Biochemist: The site on this plasmid stabilization system family protein, from the Brucella/Ochrobactrum group, mixes greasy helical surface with charged side chains. How does a binder cover the one while accommodating the other? Here are the sequences.

Target: MTPFIRPAAQADLIEIGDYIAIDNPDRALSFIAEFKALIFSAIAVRPDSFPARPDLGEGLRVARHHRYLVFFTHNAERIEVLRILHGARDLQSILN

Starting minibinder: SEMEEGLAALRRFFGKSDAGRAFVEAFAEGSDEALEALKALKAFVRRTGDVDEDDPEFRKLVRRAVKIGIRNYVRREFGEAARRRQ

Computed backbone of the complex, before any changes:
């Protein structure tokens, strides 16, 4: 099942890459590619192996990559990545 | 063409890994903006003869190219176009 990446999550990835590229352009590229592997290999293959976060949203699950959190939903029809956010942020405020 | 010459330079620096090759391909599918960024980078390298990685103009040119490339890469690999995959 191919995950659908919401436009907001795509924008999150661009922001992350732009931030890293200020001091480390090569690392920005590799870091974004690591999210691709996490999403299209790990999450896509075993979405149920990732912790649920119903406190942040119904059906919401999270996968961690370094200090970032990949928020996705999973049902019988599809996997959908909603946001990719730094773990130190106020997640309640951002996700609502 | 200018685009082909700029892409060859990028391939020499980024084309060694799967991620680097995907980045170059996404950059090549970009816009006139991507082409102009490559031309400026190539022109700088040709004019100076040697590359000072700390040169402020060089860093600005690289950052512009990478920023455009990140946007194109994310669109290609994570967007609607990823579903069609070529």
């Amino acid at each position: 099942m191919t995950p659908f990446i919401r436009p907001a999550a795509q924008a999150d990835l661009i922001e992350i890459g732009d931030y890293i590229a200020i001091d480390n352009p090569d690392r920005a590229l590799s870091f974004i590619a690591e999210f691709k592997a996490l999403i299209f290999s790990a999450i896509a293959v075993r979405p149920d192996s990732f912790p649920a976060r119903p406190d942040l949203g119904e059906g919401l699950r999270v996968a961690r990559h370094h200090r970032y959190l990949v928020f996705f939903t999973h049902n019988a029809e599809r996997i959908e990545v909603l946001r990719i956010l730094h773990g130190a942020r106020d997640l309640q405020s951002i996700l609502n | 063409s200018e685009m082909e010459e700029g892409l060859a330079a990028l391939r020499r620096f980024f084309g060694k890994s799967d991620a680097g090759r995907a980045f170059v391909e996404a950059f090549a599918e970009g816009s006139d903006e991507a082409l102009e960024a490559l031309k400026a980078l190539k022109a700088f390298v040709r004019r100076t003869g040697d590359v000072d990685e700390d040169d402020p103009e060089f860093r600005k040119l690289v950052r512009r190219a990478v920023k455009i490339g990140i946007r194109n890469y994310v669109r290609r690999e994570f967007g609607e176009a990823a579903r069609r995959r070529q």

Structural biologist: The binder begins with its fourth helix lying along that surface. All structures here are computed, and every effect on binding is a model's judgment of the interface, not a measurement.

Biochemist: Take that design as the parent sequence. What does the binder mutation R71F do?

Structural biologist: The prediction is essentially unchanged. Arginine and phenylalanine both rest against target I14 from the fourth helix, so the ring offers no evident advantage.

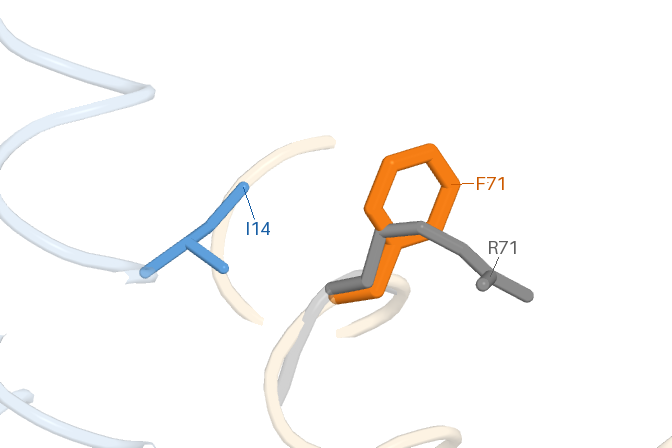
R71F beside target I14, with the old side chain gray, the new one orange and target residues blue. Each close-up shows one of several predicted models, with close polar atoms joined by dashes; the text follows the consensus of the predictions, so the two can differ.

Biochemist: And F23Y, in the second helix?

Structural biologist: It comes out level. Either ring meets target L29, although binder I70 and V74 slip off target I32. The parent sequence stays.

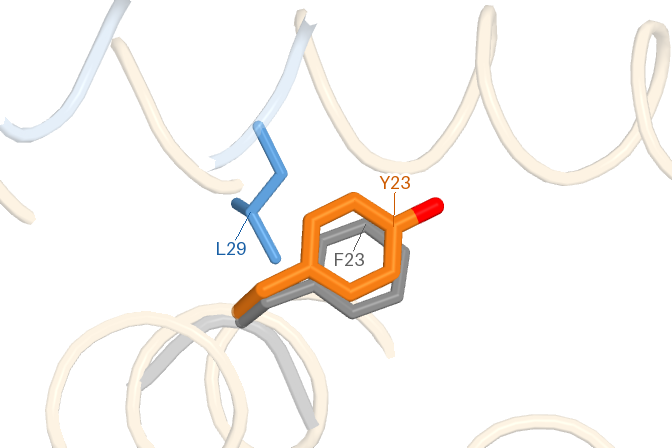
F23Y beside target L29.

Biochemist: What about R63M/Y73F/E77D/R85Q?

Structural biologist: No real change is expected, so none is kept. Methionine reaches target A21 and I22, where arginine only grazed I22. Binder F73 still covers target I32, and the shorter D77 preserves the salt bridge to target K36. Position 85 stays off the interface.

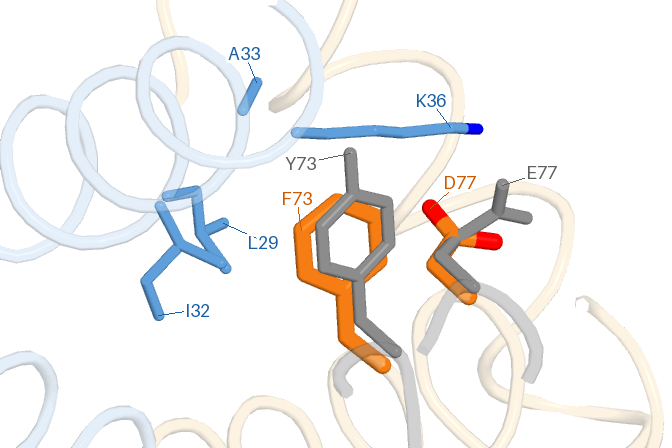
E77D and Y73F with target L29, I32, A33 and K36.

Biochemist: R59L?

Structural biologist: Another tie in the prediction. Neither side chain makes lasting contact with the target in this pose, and arginine stays.

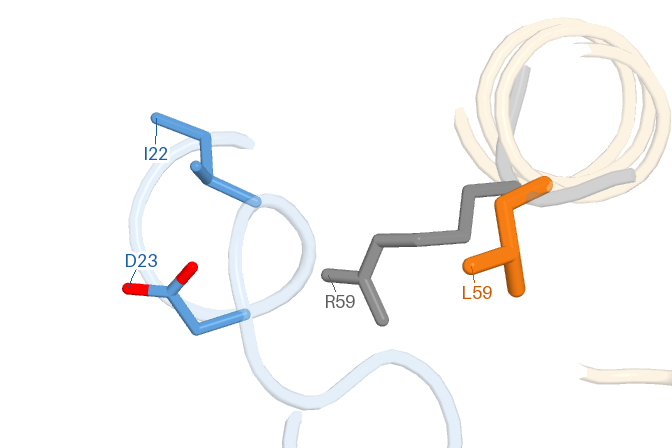
R59L with target I22 and D23.

Biochemist: How does R63Y fare?

Structural biologist: It is expected to enhance affinity, and becomes the parent sequence. Where arginine brushed target I22, tyrosine lies against A21 and I22 and hydrogen-bonds to the backbone of target D18. Methionine covered the same pair without a gain, albeit among other mutations, so the ring with its added hydrogen bond probably makes the difference.

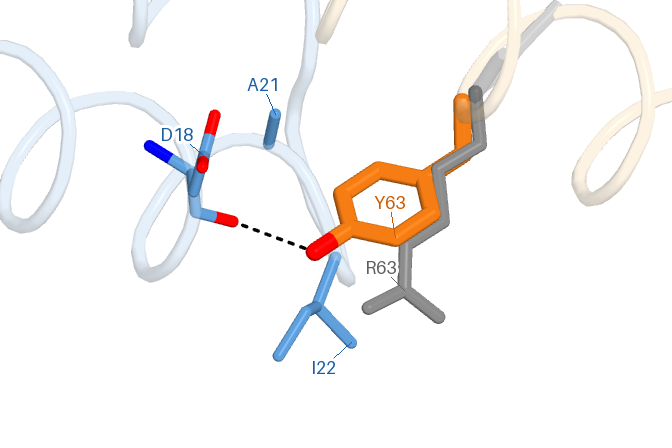
R63Y with target D18, A21 and I22.

Biochemist: Next, Y63R/K67R/E80R/A82R.

Structural biologist: This mutant comes out behind in the prediction. Position 63 gives up target A21 and the backbone hydrogen bond, and R67 only skims target D18, which lysine lay against. R80 settles on target F4, while R82 finds no partner. Losing the tyrosine is a likely cause.

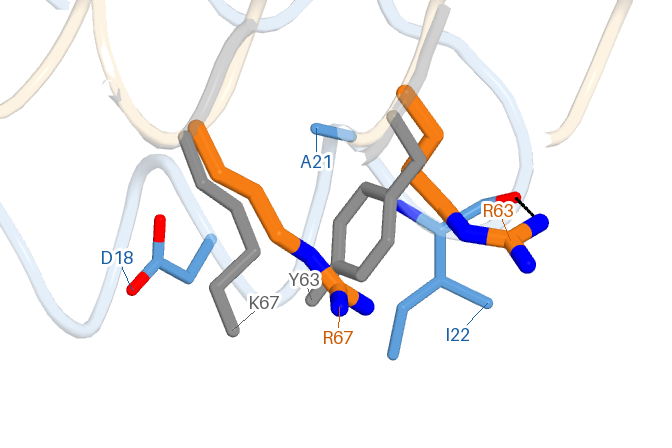
Y63R and K67R with target D18, A21 and I22.

Biochemist: And E53D/Y63R/V74I/Q86R?

Structural biologist: That set is expected to hurt. Isoleucine meets the same target residues as valine, Q10, L13, I14 and I32, and loop positions 53 and 86 have little or no contact. Suspicion again falls on R63, which holds only target I22.

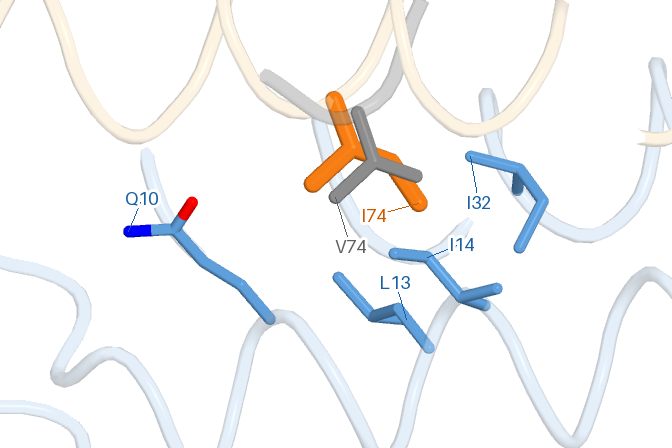
V74I with target Q10, L13, I14 and I32.

Biochemist: What happens with F13N/Y73D/E77R/F78Y?

Structural biologist: Predicted affinity drops sharply, and the model cannot place the binder reliably. In the parent sequence, Y73 covers target I32, E77 pairs with target K36, and F78 nestles among hydrophobic residues. Aspartate against isoleucine and arginine facing lysine are plausible liabilities, but no mutation is isolated.

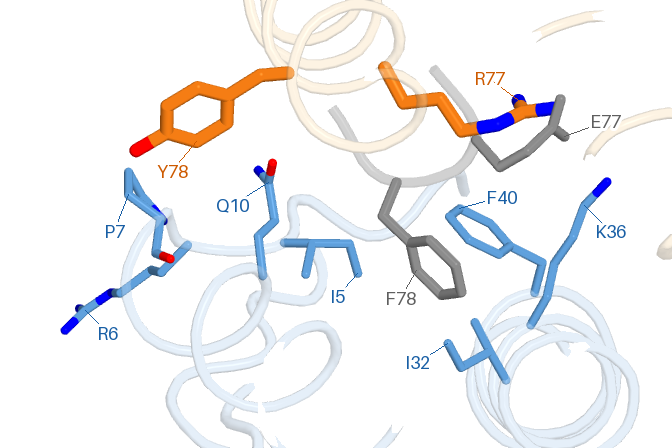
F78Y and E77R, laid onto the parent's pose, with target I5, R6, P7, Q10, I32, K36 and F40.

Biochemist: F13H/V62Y/R71V/E77F?

Structural biologist: It falls behind in the prediction, despite new hydrogen bonds from binder H13 and Y62 to target D26. V71 still touches target I14, but F77 cannot form the salt bridge to target K36. Binder Y63 also loses its hydrogen bond, and V74 leaves target L13 and I32. The new contacts apparently fail to repay those losses.

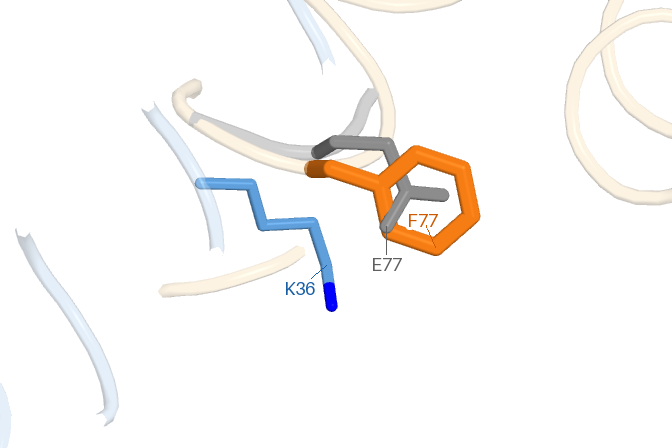
E77F beside target K36.

Biochemist: How about F13K/F23V/I70H/E77Q?

Structural biologist: These are expected to reduce affinity greatly, and no dependable pose emerges. Binder I70 normally sits against target I14, G17 and I32, a nonpolar patch that may suit histidine poorly. The other mutations could share the blame.

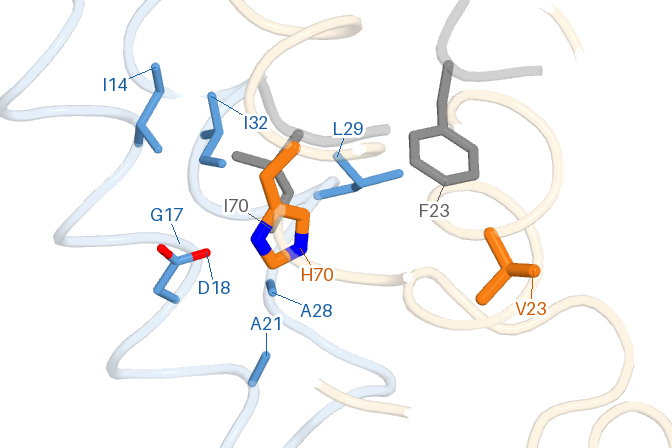
I70H and F23V with target I14, G17, D18, A21, A28, L29 and I32.

Biochemist: And F23A/F27L/F44Y/A81E?

Structural biologist: This one comes out ahead in the prediction and is the new parent sequence. Alanine gives up the contact F23 had with target L29, and none of the new side chains steadily touches the target. Binder A22 and D18 now meet target D26, despite the like charges of the aspartates, while binder F14, V66 and V74 shed contacts. Smaller side chains may let the second helix resettle, but the contacts do not explain the gain.

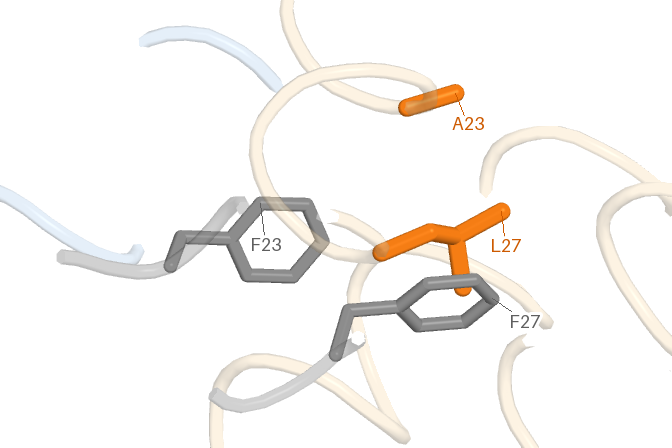
F23A and F27L, with the old binder laid onto the new pose and no target residue near enough to draw.

Biochemist: What does K60R/R76Y/E77H/F78Y do?

Structural biologist: It is expected to help, and all four mutations carry forward. Y78 retains most of phenylalanine's hydrophobic neighbors and adds hydrogen bonds to the backbone of target I32 and K36. H77 stays against target K36 without a salt bridge, and binder Y73 now hydrogen-bonds to that lysine. Positions 60 and 76 make no steady target contact. The new hydrogen bonds plausibly contribute, though F78Y also appeared in a mutant that fared very poorly, so context matters.

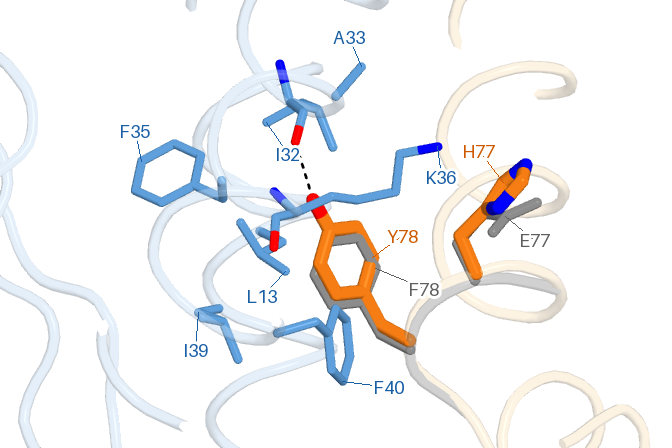
F78Y and E77H with target L13, I32, A33, F35, K36, I39 and F40.

Biochemist: Then A22G/K67S/Y73H/R83K?

Structural biologist: The prediction puts it behind. H73 keeps target L29 and A33 but loses tyrosine's reach to I32 and K36. G22 loosens contact with target D26, while K83 stays on target F4. S67 gains a hydrogen bond to target D18 as binder Y63 loses its own. Weaker anchoring at 63 and 73 may account for it.

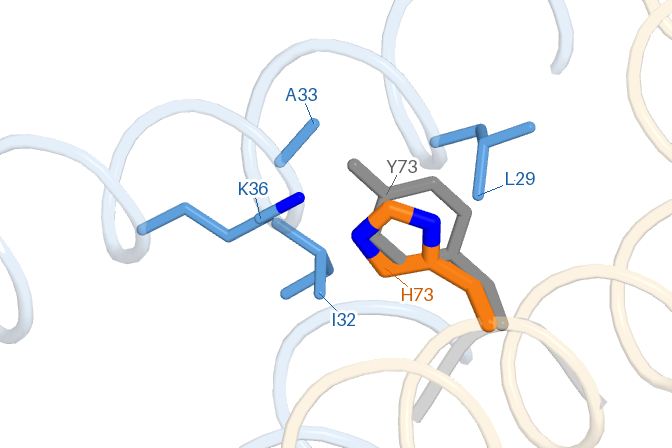
Y73H with target L29, I32, A33 and K36.

Biochemist: A19L/A26W/V66W/K67N?

Structural biologist: A large loss of affinity is predicted, with no trustworthy placement. In the parent sequence, binder A19 and A26 skim target P25 and L29, and V66 sits against target A21. Bulkier replacements may crowd the helices apart, while K67N removes a positive charge beside target D18.

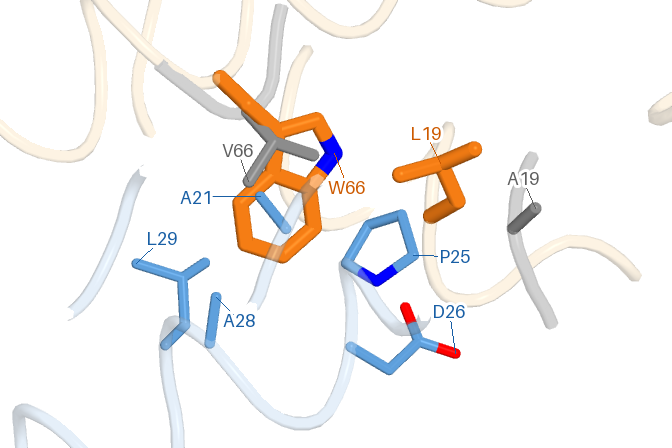
V66W and A19L with target A21, P25, D26, A28 and L29.

Biochemist: What of Y63R/K67R/H77A/Y78F?

Structural biologist: It is expected to reduce affinity, even though both arginines form salt bridges with target D18 and R63 keeps the backbone hydrogen bond. Position 63 loses target A21. F78 gains a backbone hydrogen bond to target Q10 but lacks tyrosine's bonds to I32 and K36. A77 still touches target K36, but binder Y73 lets go of it. The salt bridges seem insufficient compensation.

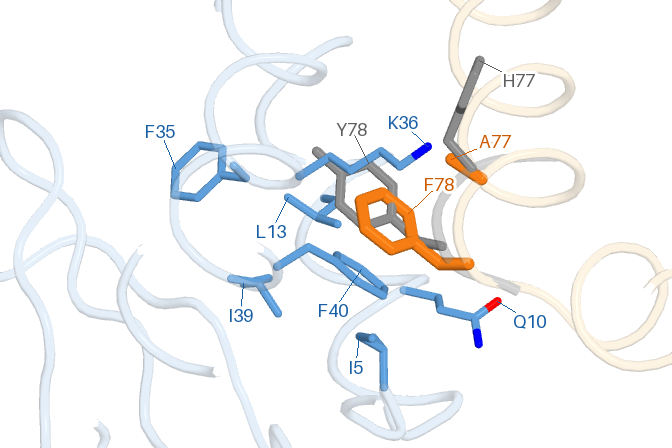
Y78F and H77A with target I5, Q10, L13, F35, K36, I39 and F40.

Biochemist: And V66E?

Structural biologist: Alone, it is expected to hurt badly, leaving no credible pose. Valine sits against target A21, so glutamate would probably bury a charge on nonpolar surface, stripped of water and without a partner.

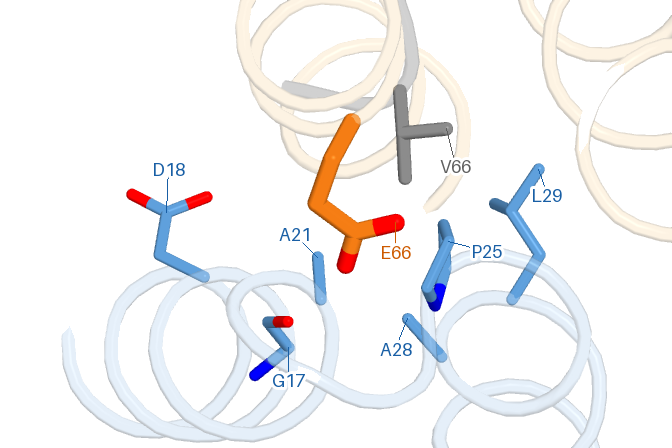
V66E, laid onto the parent's pose, with target G17, D18, A21, P25, A28 and L29.

Biochemist: Which design is best overall?

Structural biologist: The one combining R63Y, F23A/F27L/F44Y/A81E and K60R/R76Y/E77H/F78Y. It comes out far ahead of the start in the prediction, with a confidently modelled interface.

Final design: SEMEEGLAALRRFFGKSDAGRAAVEALAEGSDEALEALKALKAYVRRTGDVDEDDPEFRRLVYRAVKIGIRNYVRYHYGEEARRRQ

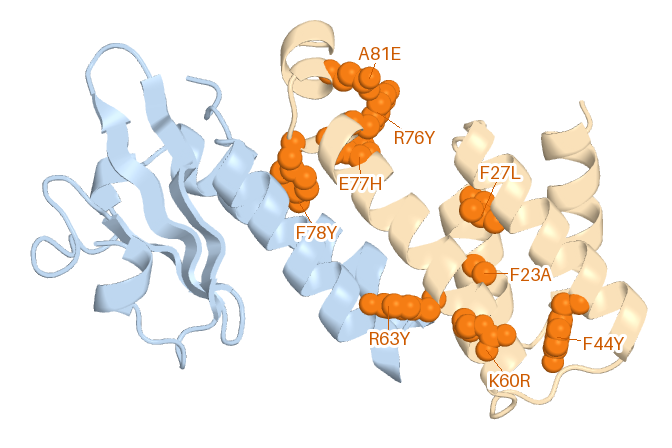
The final complex, with the target pale blue, the binder pale orange and side chains differing from the start as orange spheres.

Biochemist: So what does this target want?

Structural biologist: The predictions favor a helix with a nonpolar middle, flanked by tyrosines that both pack and hydrogen-bond. Binder V66, I70 and V74 cover target A21, G17, I14 and L29. Y63, the only gain traced to a single mutation, grips target A21, I22 and the D18 backbone. Y73 spans target L29 to K36, and Y78 fits among target I5, L13, F35 and F40 while bonding to nearby backbone.

At the edges, binder K67 lies against target D18, and R59 now pairs with target D23. Position 71 tolerates phenylalanine, and 77 need not be acidic. The predictions argue against glutamate at 66 and, less directly, against arginine at 63, polar replacements at 70 and 73, and bulk where the helices approach closely.